Editing a minibinder against the preprotein translocase subunit SecB

Target sequence: MGNNKLESGFKITNLLLVESHFSRINNVQFGEDAKNDVEINTEVSVNGSSIIVAEEVILVQKYHEVEQVNIKVKMIGIFESIGESIIRDFNEFGKVNGAAIIFPFIREHITNITLKSGIGAIILPPVNFTNASK

Starting binder sequence: DEDEERLVIAAGFIYQAYELFHEHMGHYLQEDYIFQLKIGIPGITEEEAKELAKELLEKVKNGEIDEEEFKEKVRQEYQARKAAQ

The two are predicted to dock like this:
Amino acid sequence: MGNNKLESGFKITNLLLVESHFSRINNVQFGEDAKNDVEINTEVSVNGSSIIVAEEVILVQKYHEVEQVNIKVKMIGIFESIGESIIRDFNEFGKVNGAAIIFPFIREHITNITLKSGIGAIILPPVNFTNASK
Amino acid sequence: DEDEERLVIAAGFIYQAYELFHEHMGHYLQEDYIFQLKIGIPGITEEEAKELAKELLEKVKNGEIDEEEFKEKVRQEYQARKAAQ
Repeated sequence: MGNNKLESGFKITNLLLVESHFSRINNVQFGEDAKNDVEINTEVSVNGSSIIVAEEVILVQKYHEVEQVNIKVKMIGIFESIGESIIRDFNEFGKVNGAAIIFPFIREHITNITLKSGIGAIILPPVNFTNASK
Repeated sequence: DEDEERLVIAAGFIYQAYELFHEHMGHYLQEDYIFQLKIGIPGITEEEAKELAKELLEKVKNGEIDEEEFKEKVRQEYQARKAAQ
């Protein structure tokens, strides 16, 4: 009935903030014309049973044509494949499952630094990382 | 079933992260997990995904569920919903 593949094949061994860059102009403008442009980049390295996922979020807020907020946050997650492999493509799982678990930590960091800067908290919405492995 | 396996792996990662970080990250992890359940379980509504996530994560916080039990509950929900499709 059940499937032995319910055993966890992956463990989180580390989550590290490795880059945090924030800047704003002096006179930030508020309102609907302030637009956030978000870019998410994920790179996966596989070293034996270790899967290293680097996730970078770049956020630029423009008011009309002025870049008034610039943010770059990068975190690295280190994951260990334990026991039998459920999935054959560790790169795909890094880009899907690894990226997905790292993202809320990046969101928290961005919310934290934007709150301190007096521009209002920027809270990134959840992201669907399925199909990102292409 | 690869979709099922991805869902179960995601449950394991959420369990591991929530157990360690729920005091400071609980809200952020819960929001993402609600989304993951919504997109991963066939036919589940957002309200049902929210209820499931909150119930499971409360048990993690209280030490009432281990990782394998957490994953099994998620697998069972997936299987039940898929069979009902």

All structures here are computed, as is every verdict on whether an edit strengthens, weakens or maintains binding; nothing is measured.

1. Q: Lys71, in the binder's third helix, hydrogen-bonds to the backbone of target Leu6. What does K71Y do?
A: It is predicted to be very harmful, and the starting design remains the running best. No reliable bound arrangement emerges. A rigid aromatic side chain probably cannot reach that backbone as the flexible lysine does.

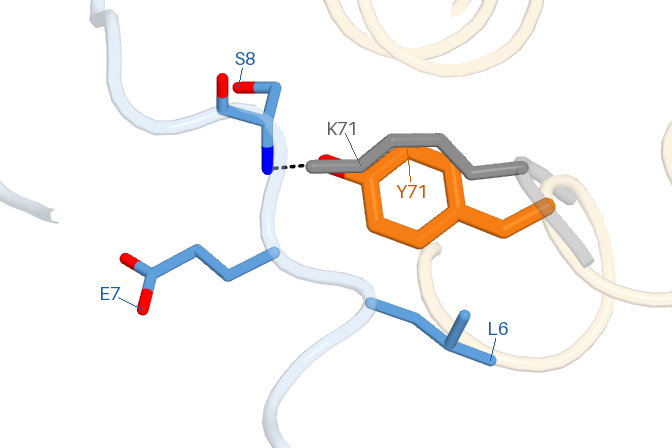
K71Y near target Leu6, Glu7 and Ser8, with the old side chain gray, the new one orange and target residues blue, as in all the close-ups. Only one of the repeated predictions is pictured each time, with dashes for its possible hydrogen bonds; the text counts only contacts that most of the models share.

2. Q: Gln16, in the binder's first helix, hydrogen-bonds to the backbone of target Phe10 and Ile12 and lies against Lys11 and Ile12. How does Q16V fare?
A: The variant is expected to be a much weaker binder and is dropped. Its placement on SecB becomes uncertain. Valine has no polar group, so it likely leaves this strand's backbone without a partner.

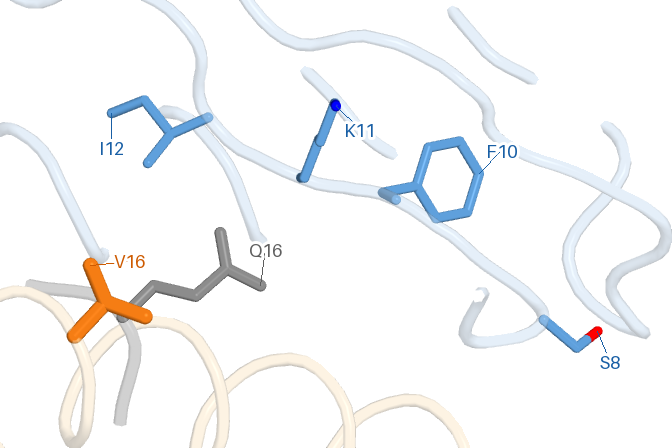
Q16V beside target Phe10, Lys11 and Ile12.

3. Q: Further along the first helix, binder Tyr28 rests on target Arg107 and Glu108. What follows from Y28L?
A: Predicted binding is far worse, so tyrosine stays. The model finds no convincing complex. A broad ring may cover these long, charged side chains in a way leucine cannot.

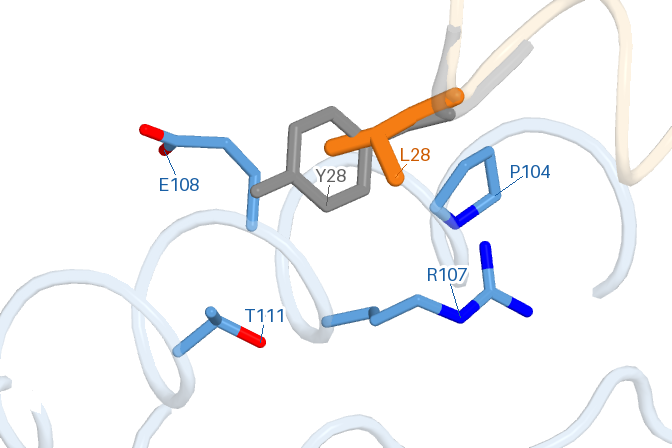
Y28L with target Pro104, Arg107, Glu108 and Thr111.

4. Q: Binder Ile9 sits against target Phe10, Phe93 and Asn97. What is the effect of I9F?
A: It is expected to reduce affinity and is not kept. The ring retains those partners and adds target Ser8 and Ile87. Elsewhere, binder Phe21 reaches target Leu15, while binder Ala17 leaves target Phe105. The extra bulk may shift the helix, offsetting the added contact.

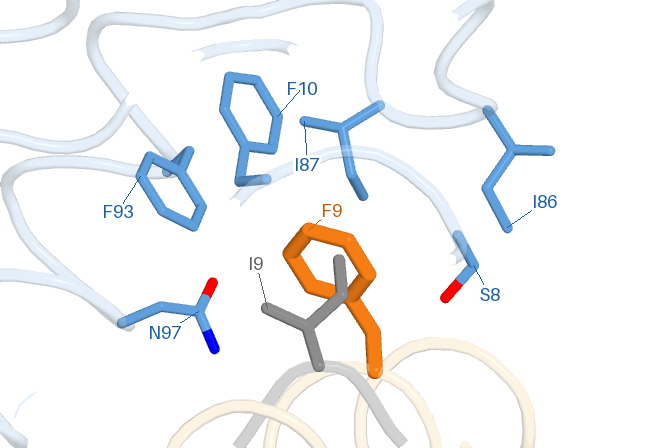
I9F among target Ser8, Phe10, Ile87, Phe93 and Asn97.

5. Q: One turn along, binder Phe13 nestles among target Phe10, Ile12, Phe79, Asn97 and Ile101. How does F13Y compare?
A: The design is predicted to bind far worse and is set aside. Tyrosine hydrogen-bonds to the backbone of target Phe10 and touches Phe93, but loses Ile12, Phe79 and Asn97. Binder Glu5 and Ile9 also lose contacts. The hydroxyl seems to keep the ring from settling into this largely nonpolar pocket.

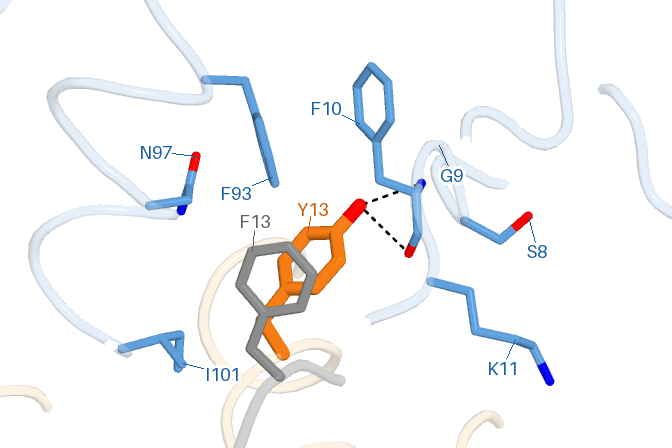
F13Y with target Phe10, Phe93, Asn97 and Ile101.

6. Q: Binder Arg6 forms a salt bridge with target Glu92 and a backbone hydrogen bond to Asn97. What happens with R6Y?
A: The edit is predicted to be helpful and joins the running best. Tyrosine keeps the bond to target Asn97 and lies across Ile87, Glu92 and Val96, although binder Leu29 loses touch with target Phe105. Covering nonpolar surface is plausibly worth more here than an ion pair weakened by water.

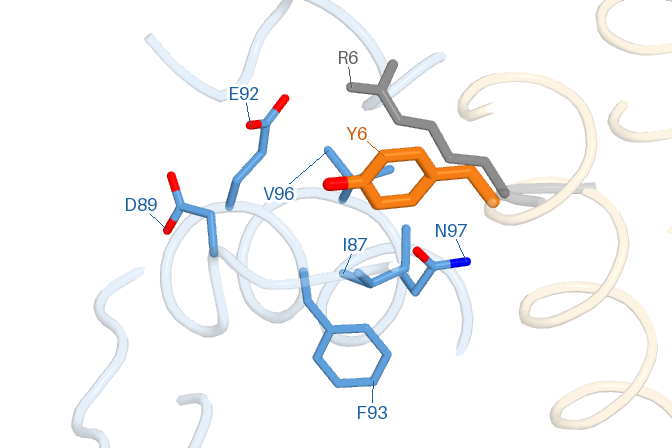
R6Y near target Ile87, Glu92, Val96 and Asn97.

7. Q: Binder Gln36 only grazes target Ala100. What comes of Q36N?
A: A weaker binder is expected, so glutamine stays. Asparagine makes no lasting target contact, while binder Leu29 regains target Phe105. These small shifts explain little; asparagine's poorer tendency to form helices may contribute.

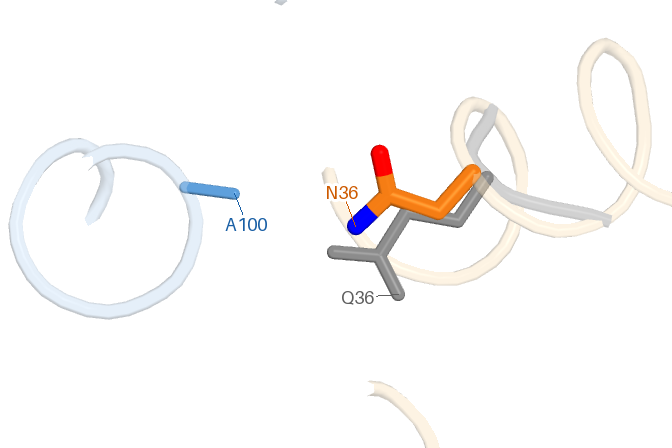
Q36N beside target Ala100.

8. Q: Binder Met25 lies against Pro104, Phe105 and Glu108 on a target helix. How does M25I perform?
A: It is expected to reduce affinity sharply and is discarded. No dependable binding mode is found. Isoleucine branches next to the backbone and probably cannot follow this surface as the slender methionine does.

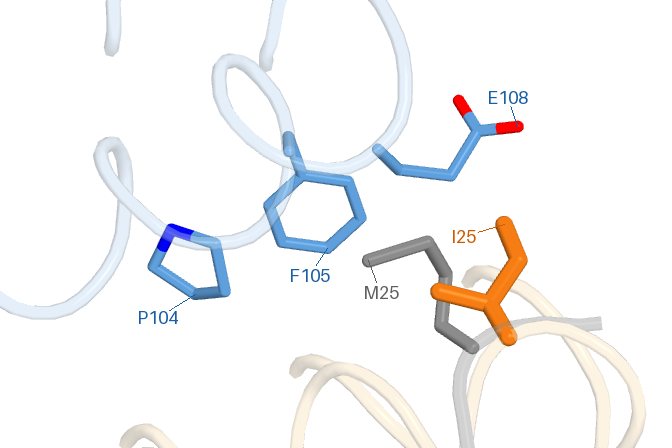
M25I facing target Pro104, Phe105 and Glu108.

9. Q: Binder Gln16 hydrogen-bonds to the target backbone at Phe10 and Ile12. What does Q16D bring?
A: The predicted harm is large, and glutamine is retained. As with valine, the model cannot place the binder with confidence. Aspartate is polar, but it is shorter and cannot donate hydrogen bonds when charged. The strand likely needs the amide's reach and its ability both to donate and to accept.

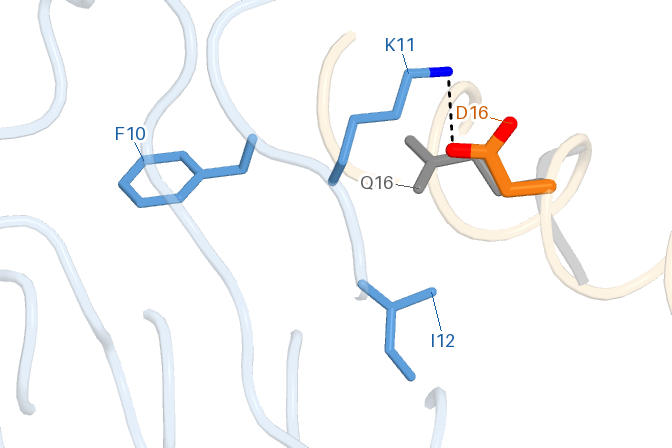
Q16D beside target Phe10, Lys11 and Ile12.

10. Q: In the running best, binder Leu29 rests on target Pro104. What is the result of L29I?
A: This variant is predicted to bind much worse and goes no further. Isoleucine merely brushes target Pro104 and Phe105. Far along the helix, binder Glu5 loses target Ile87, and binder Tyr6 loses target Glu92 and Asn97. Moving the side chain's branch point may change how the whole helix sits.

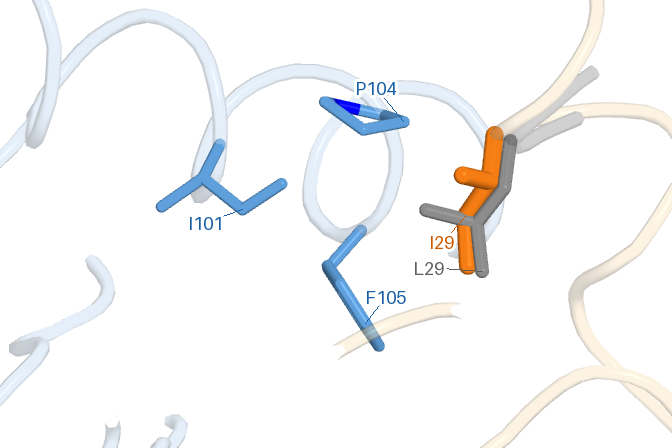
L29I near target Ile101, Pro104 and Phe105.

11. Q: Asp1, in the loop that opens the binder, makes glancing contact with target Ile86. What does D1T do?
A: Affinity is expected to fall, so aspartate remains. Threonine has no persistent target partner. Losing so faint a contact hardly accounts for the result, though a negative charge near the start of a helix can stabilize it.

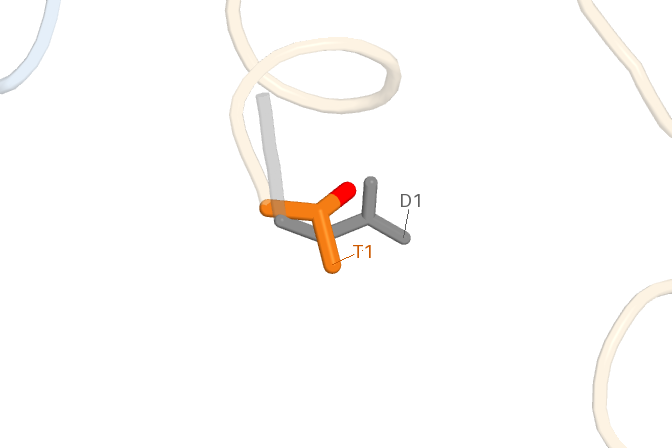
D1T, with no target residue close enough to draw.

12. Q: Tyr33, in the binder's first helix, has no stable contact with SecB. How does Y33F turn out?
A: It is expected to enhance affinity and is carried forward alongside R6Y. Phenylalanine makes no stable target contact either, but binder Tyr6 gains a hydrogen bond to target Glu92. The effect is presumably indirect, perhaps through the binder's own packing; the contacts do not reveal how.

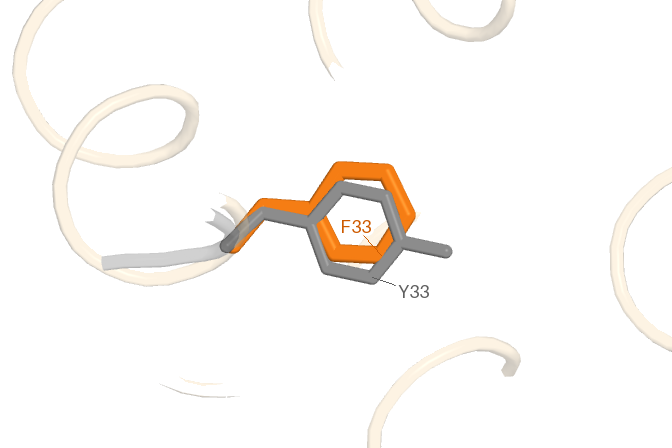
Y33F, with no target residue near enough to show.

13. Q: Binder Phe13 now touches target Phe10, Lys11, Ile12, Phe79, Phe93, Asn97 and Ile101. What follows from F13D?
A: The edit is predicted to be severely harmful and is rejected. The complex has no well-defined arrangement. Aspartate would leave much of the pocket empty and bury a charge among nonpolar groups, both likely to be costly.

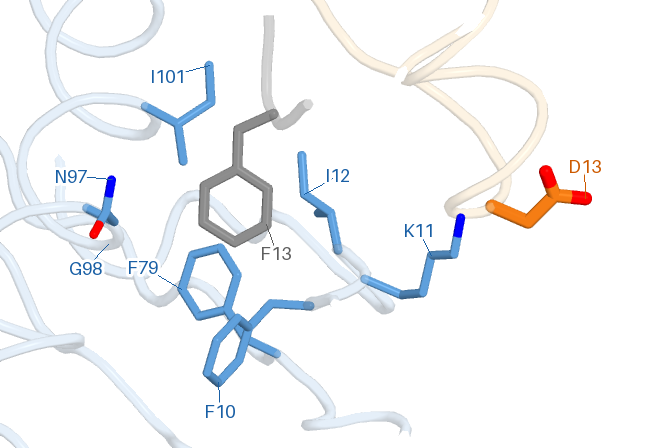
F13D laid onto the earlier design's pose, among target Phe10, Ile12, Phe79, Asn97 and Ile101.

14. Q: Binder Leu29 still lies against target Pro104. How does L29S fare?
A: A far weaker binder is expected, and leucine stays. No trustworthy bound structure results. Small, polar serine probably cannot cover the proline ring. Together with L29I, this suggests that both nonpolar bulk and shape matter here.

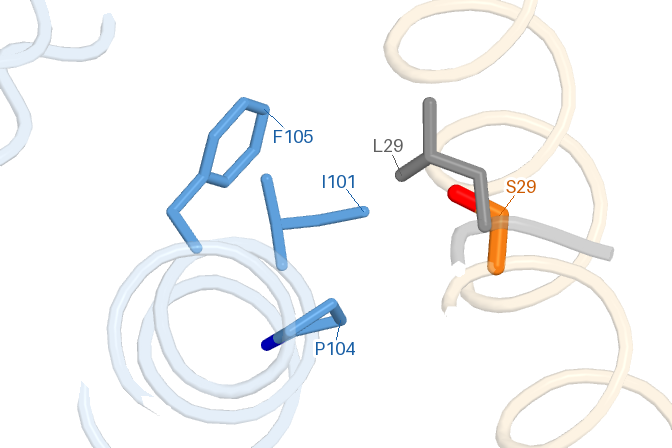
L29S near target Ile101, Pro104 and Phe105.

15. Q: Binder His24 leans on target Glu108 and hydrogen-bonds to it. What is the effect of H24Q?
A: It is predicted to be harmless but brings no clear gain, so the running best is unchanged. Glutamine does not hold on to the target, and binder Tyr6 loses its hydrogen bond to target Glu92. Both interactions appear dispensable, perhaps because water can replace them.

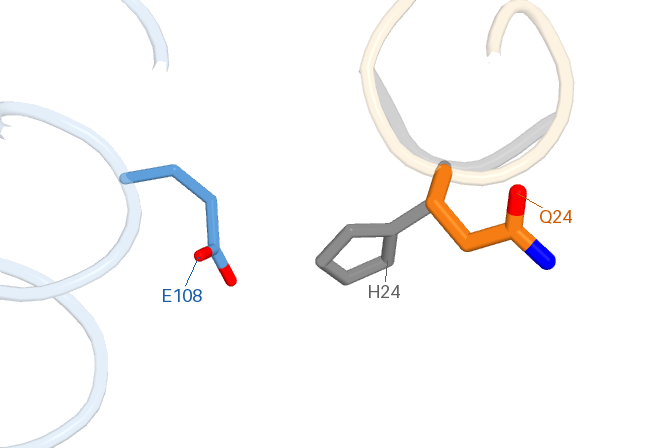
H24Q beside target Glu108.

16. Q: Binder Met25 spans target Pro104, Phe105 and Glu108. What happens with M25W?
A: The design is predicted to bind far worse, and methionine is kept. Tryptophan touches target Phe105 and Glu108 but misses Pro104; binder Leu29 picks up target Phe105. Taken with M25I, this points to a site that suits a flexible, unbranched chain.

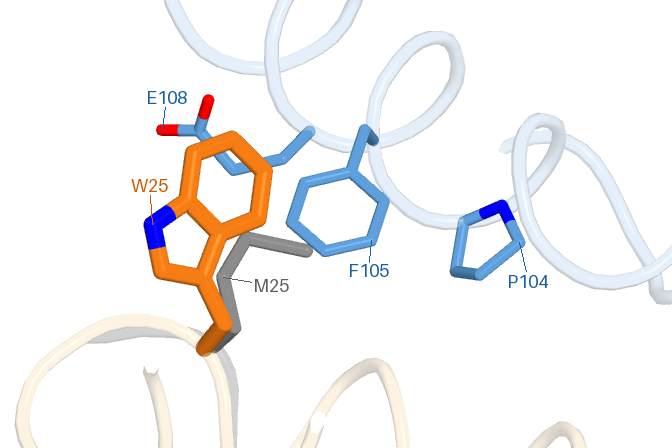
M25W facing target Pro104, Phe105 and Glu108.

17. Q: Binder Phe13 occupies the pocket lined by target Phe10, Ile12, Phe79, Phe93, Asn97 and Ile101, and also touches Lys11. What comes of F13L?
A: The variant is expected to be a stronger binder and becomes the running best. Leucine keeps all those partners except Lys11. Binder Leu29 regains target Phe105, while binder Gln16 stops packing against target Ile12. Unlike tyrosine and aspartate, leucine is wholly nonpolar, and being smaller than phenylalanine it may let the helix seat more comfortably.

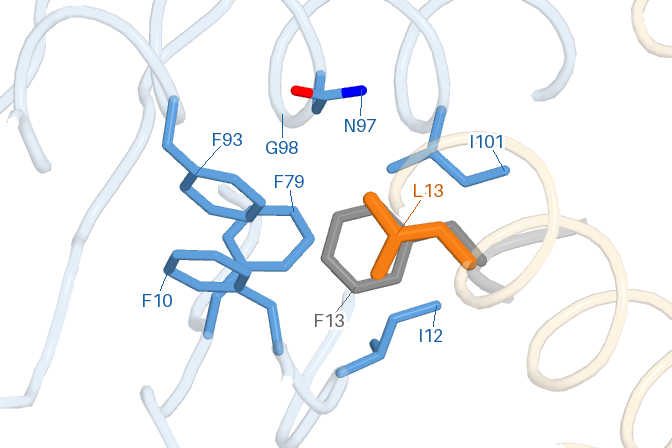
F13L among target Phe10, Ile12, Phe79, Phe93, Asn97 and Ile101.

18. Q: Binder Phe21 lies against target Phe105. How does F21M compare?
A: A large drop in affinity is predicted, so phenylalanine stays. Methionine still meets target Phe105, and binder His24 engages target Glu108. However, binder Tyr6, Leu29 and Glu67 lose their contacts with target Val96, Phe105 and Lys11, respectively. Ring-to-ring packing may steady the binder in a way a flexible chain cannot.

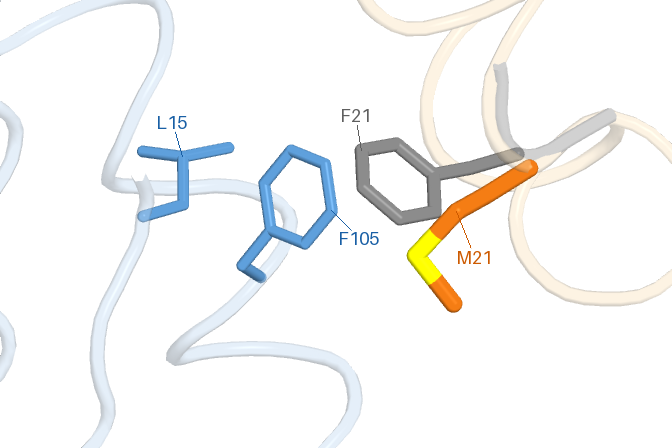
F21M with target Leu15 and Phe105.

19. Q: Gly40, in the binder's first helix, makes no lasting contact with SecB. What does G40L do?
A: Predicted binding is about the same, and the edit is not adopted. Leucine just skims target Thr130, and binder His24 contacts and hydrogen-bonds to target Glu108. The position probably lies too near the interface's edge for added bulk to matter.

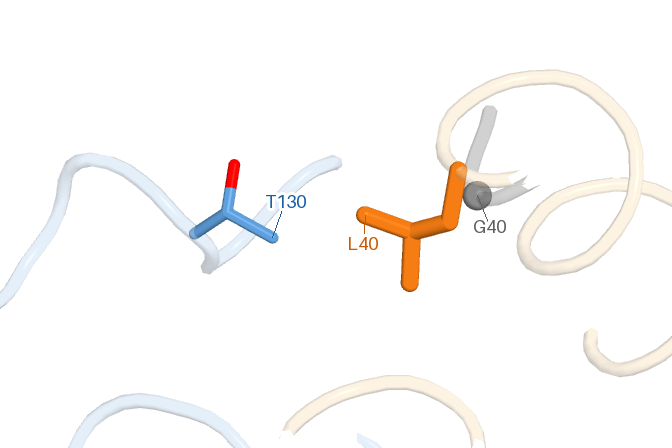
G40L near target Thr130.

The best design overall carries R6Y/F13L/Y33F. It has a confidently modelled interface and is predicted to bind far better than the starting design.

Final binder sequence: DEDEEYLVIAAGLIYQAYELFHEHMGHYLQEDFIFQLKIGIPGITEEEAKELAKELLEKVKNGEIDEEEFKEKVRQEYQARKAAQ

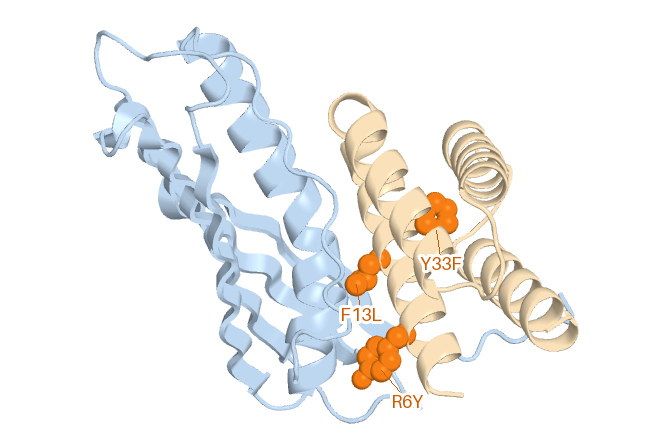
The whole final complex, with the target pale blue, the binder pale orange and the side chains that differ from the start as orange spheres.

The predictions favor a long binder helix with closely fitting nonpolar side chains. Position 13 fills the pocket around target Phe10, Ile12, Phe79, Phe93 and Ile101, where leucine does best and a hydroxyl or charge does badly. Beside it, isoleucine is preferred to phenylalanine at position 9, and tyrosine to arginine at position 6, over target Ile87 and Val96. The key polar residue appears to be binder Gln16, whose amide pairs with the target strand's backbone.

Along the target helix from Pro104 to Glu108, the predictions favor phenylalanine at binder position 21, flexible methionine at 25, tyrosine at 28 and leucine at 29. Every substitution tried at these positions carries a large predicted cost, even those that look conservative. Binder Asp32 also pairs with target Arg107, and binder Phe35 covers target Pro126 to Asn128, though neither is tested.

Away from the main contacts, the models prefer Phe33, Asp1, Gln36 and Lys71 in the binder to the alternatives tried, for less certain reasons, while positions 24 and 40 tolerate their edits. The changes to avoid are polar groups in the pocket, shorter side chains at 16, extra bulk at 9 or 25, and branching next to the backbone at 25 or 29.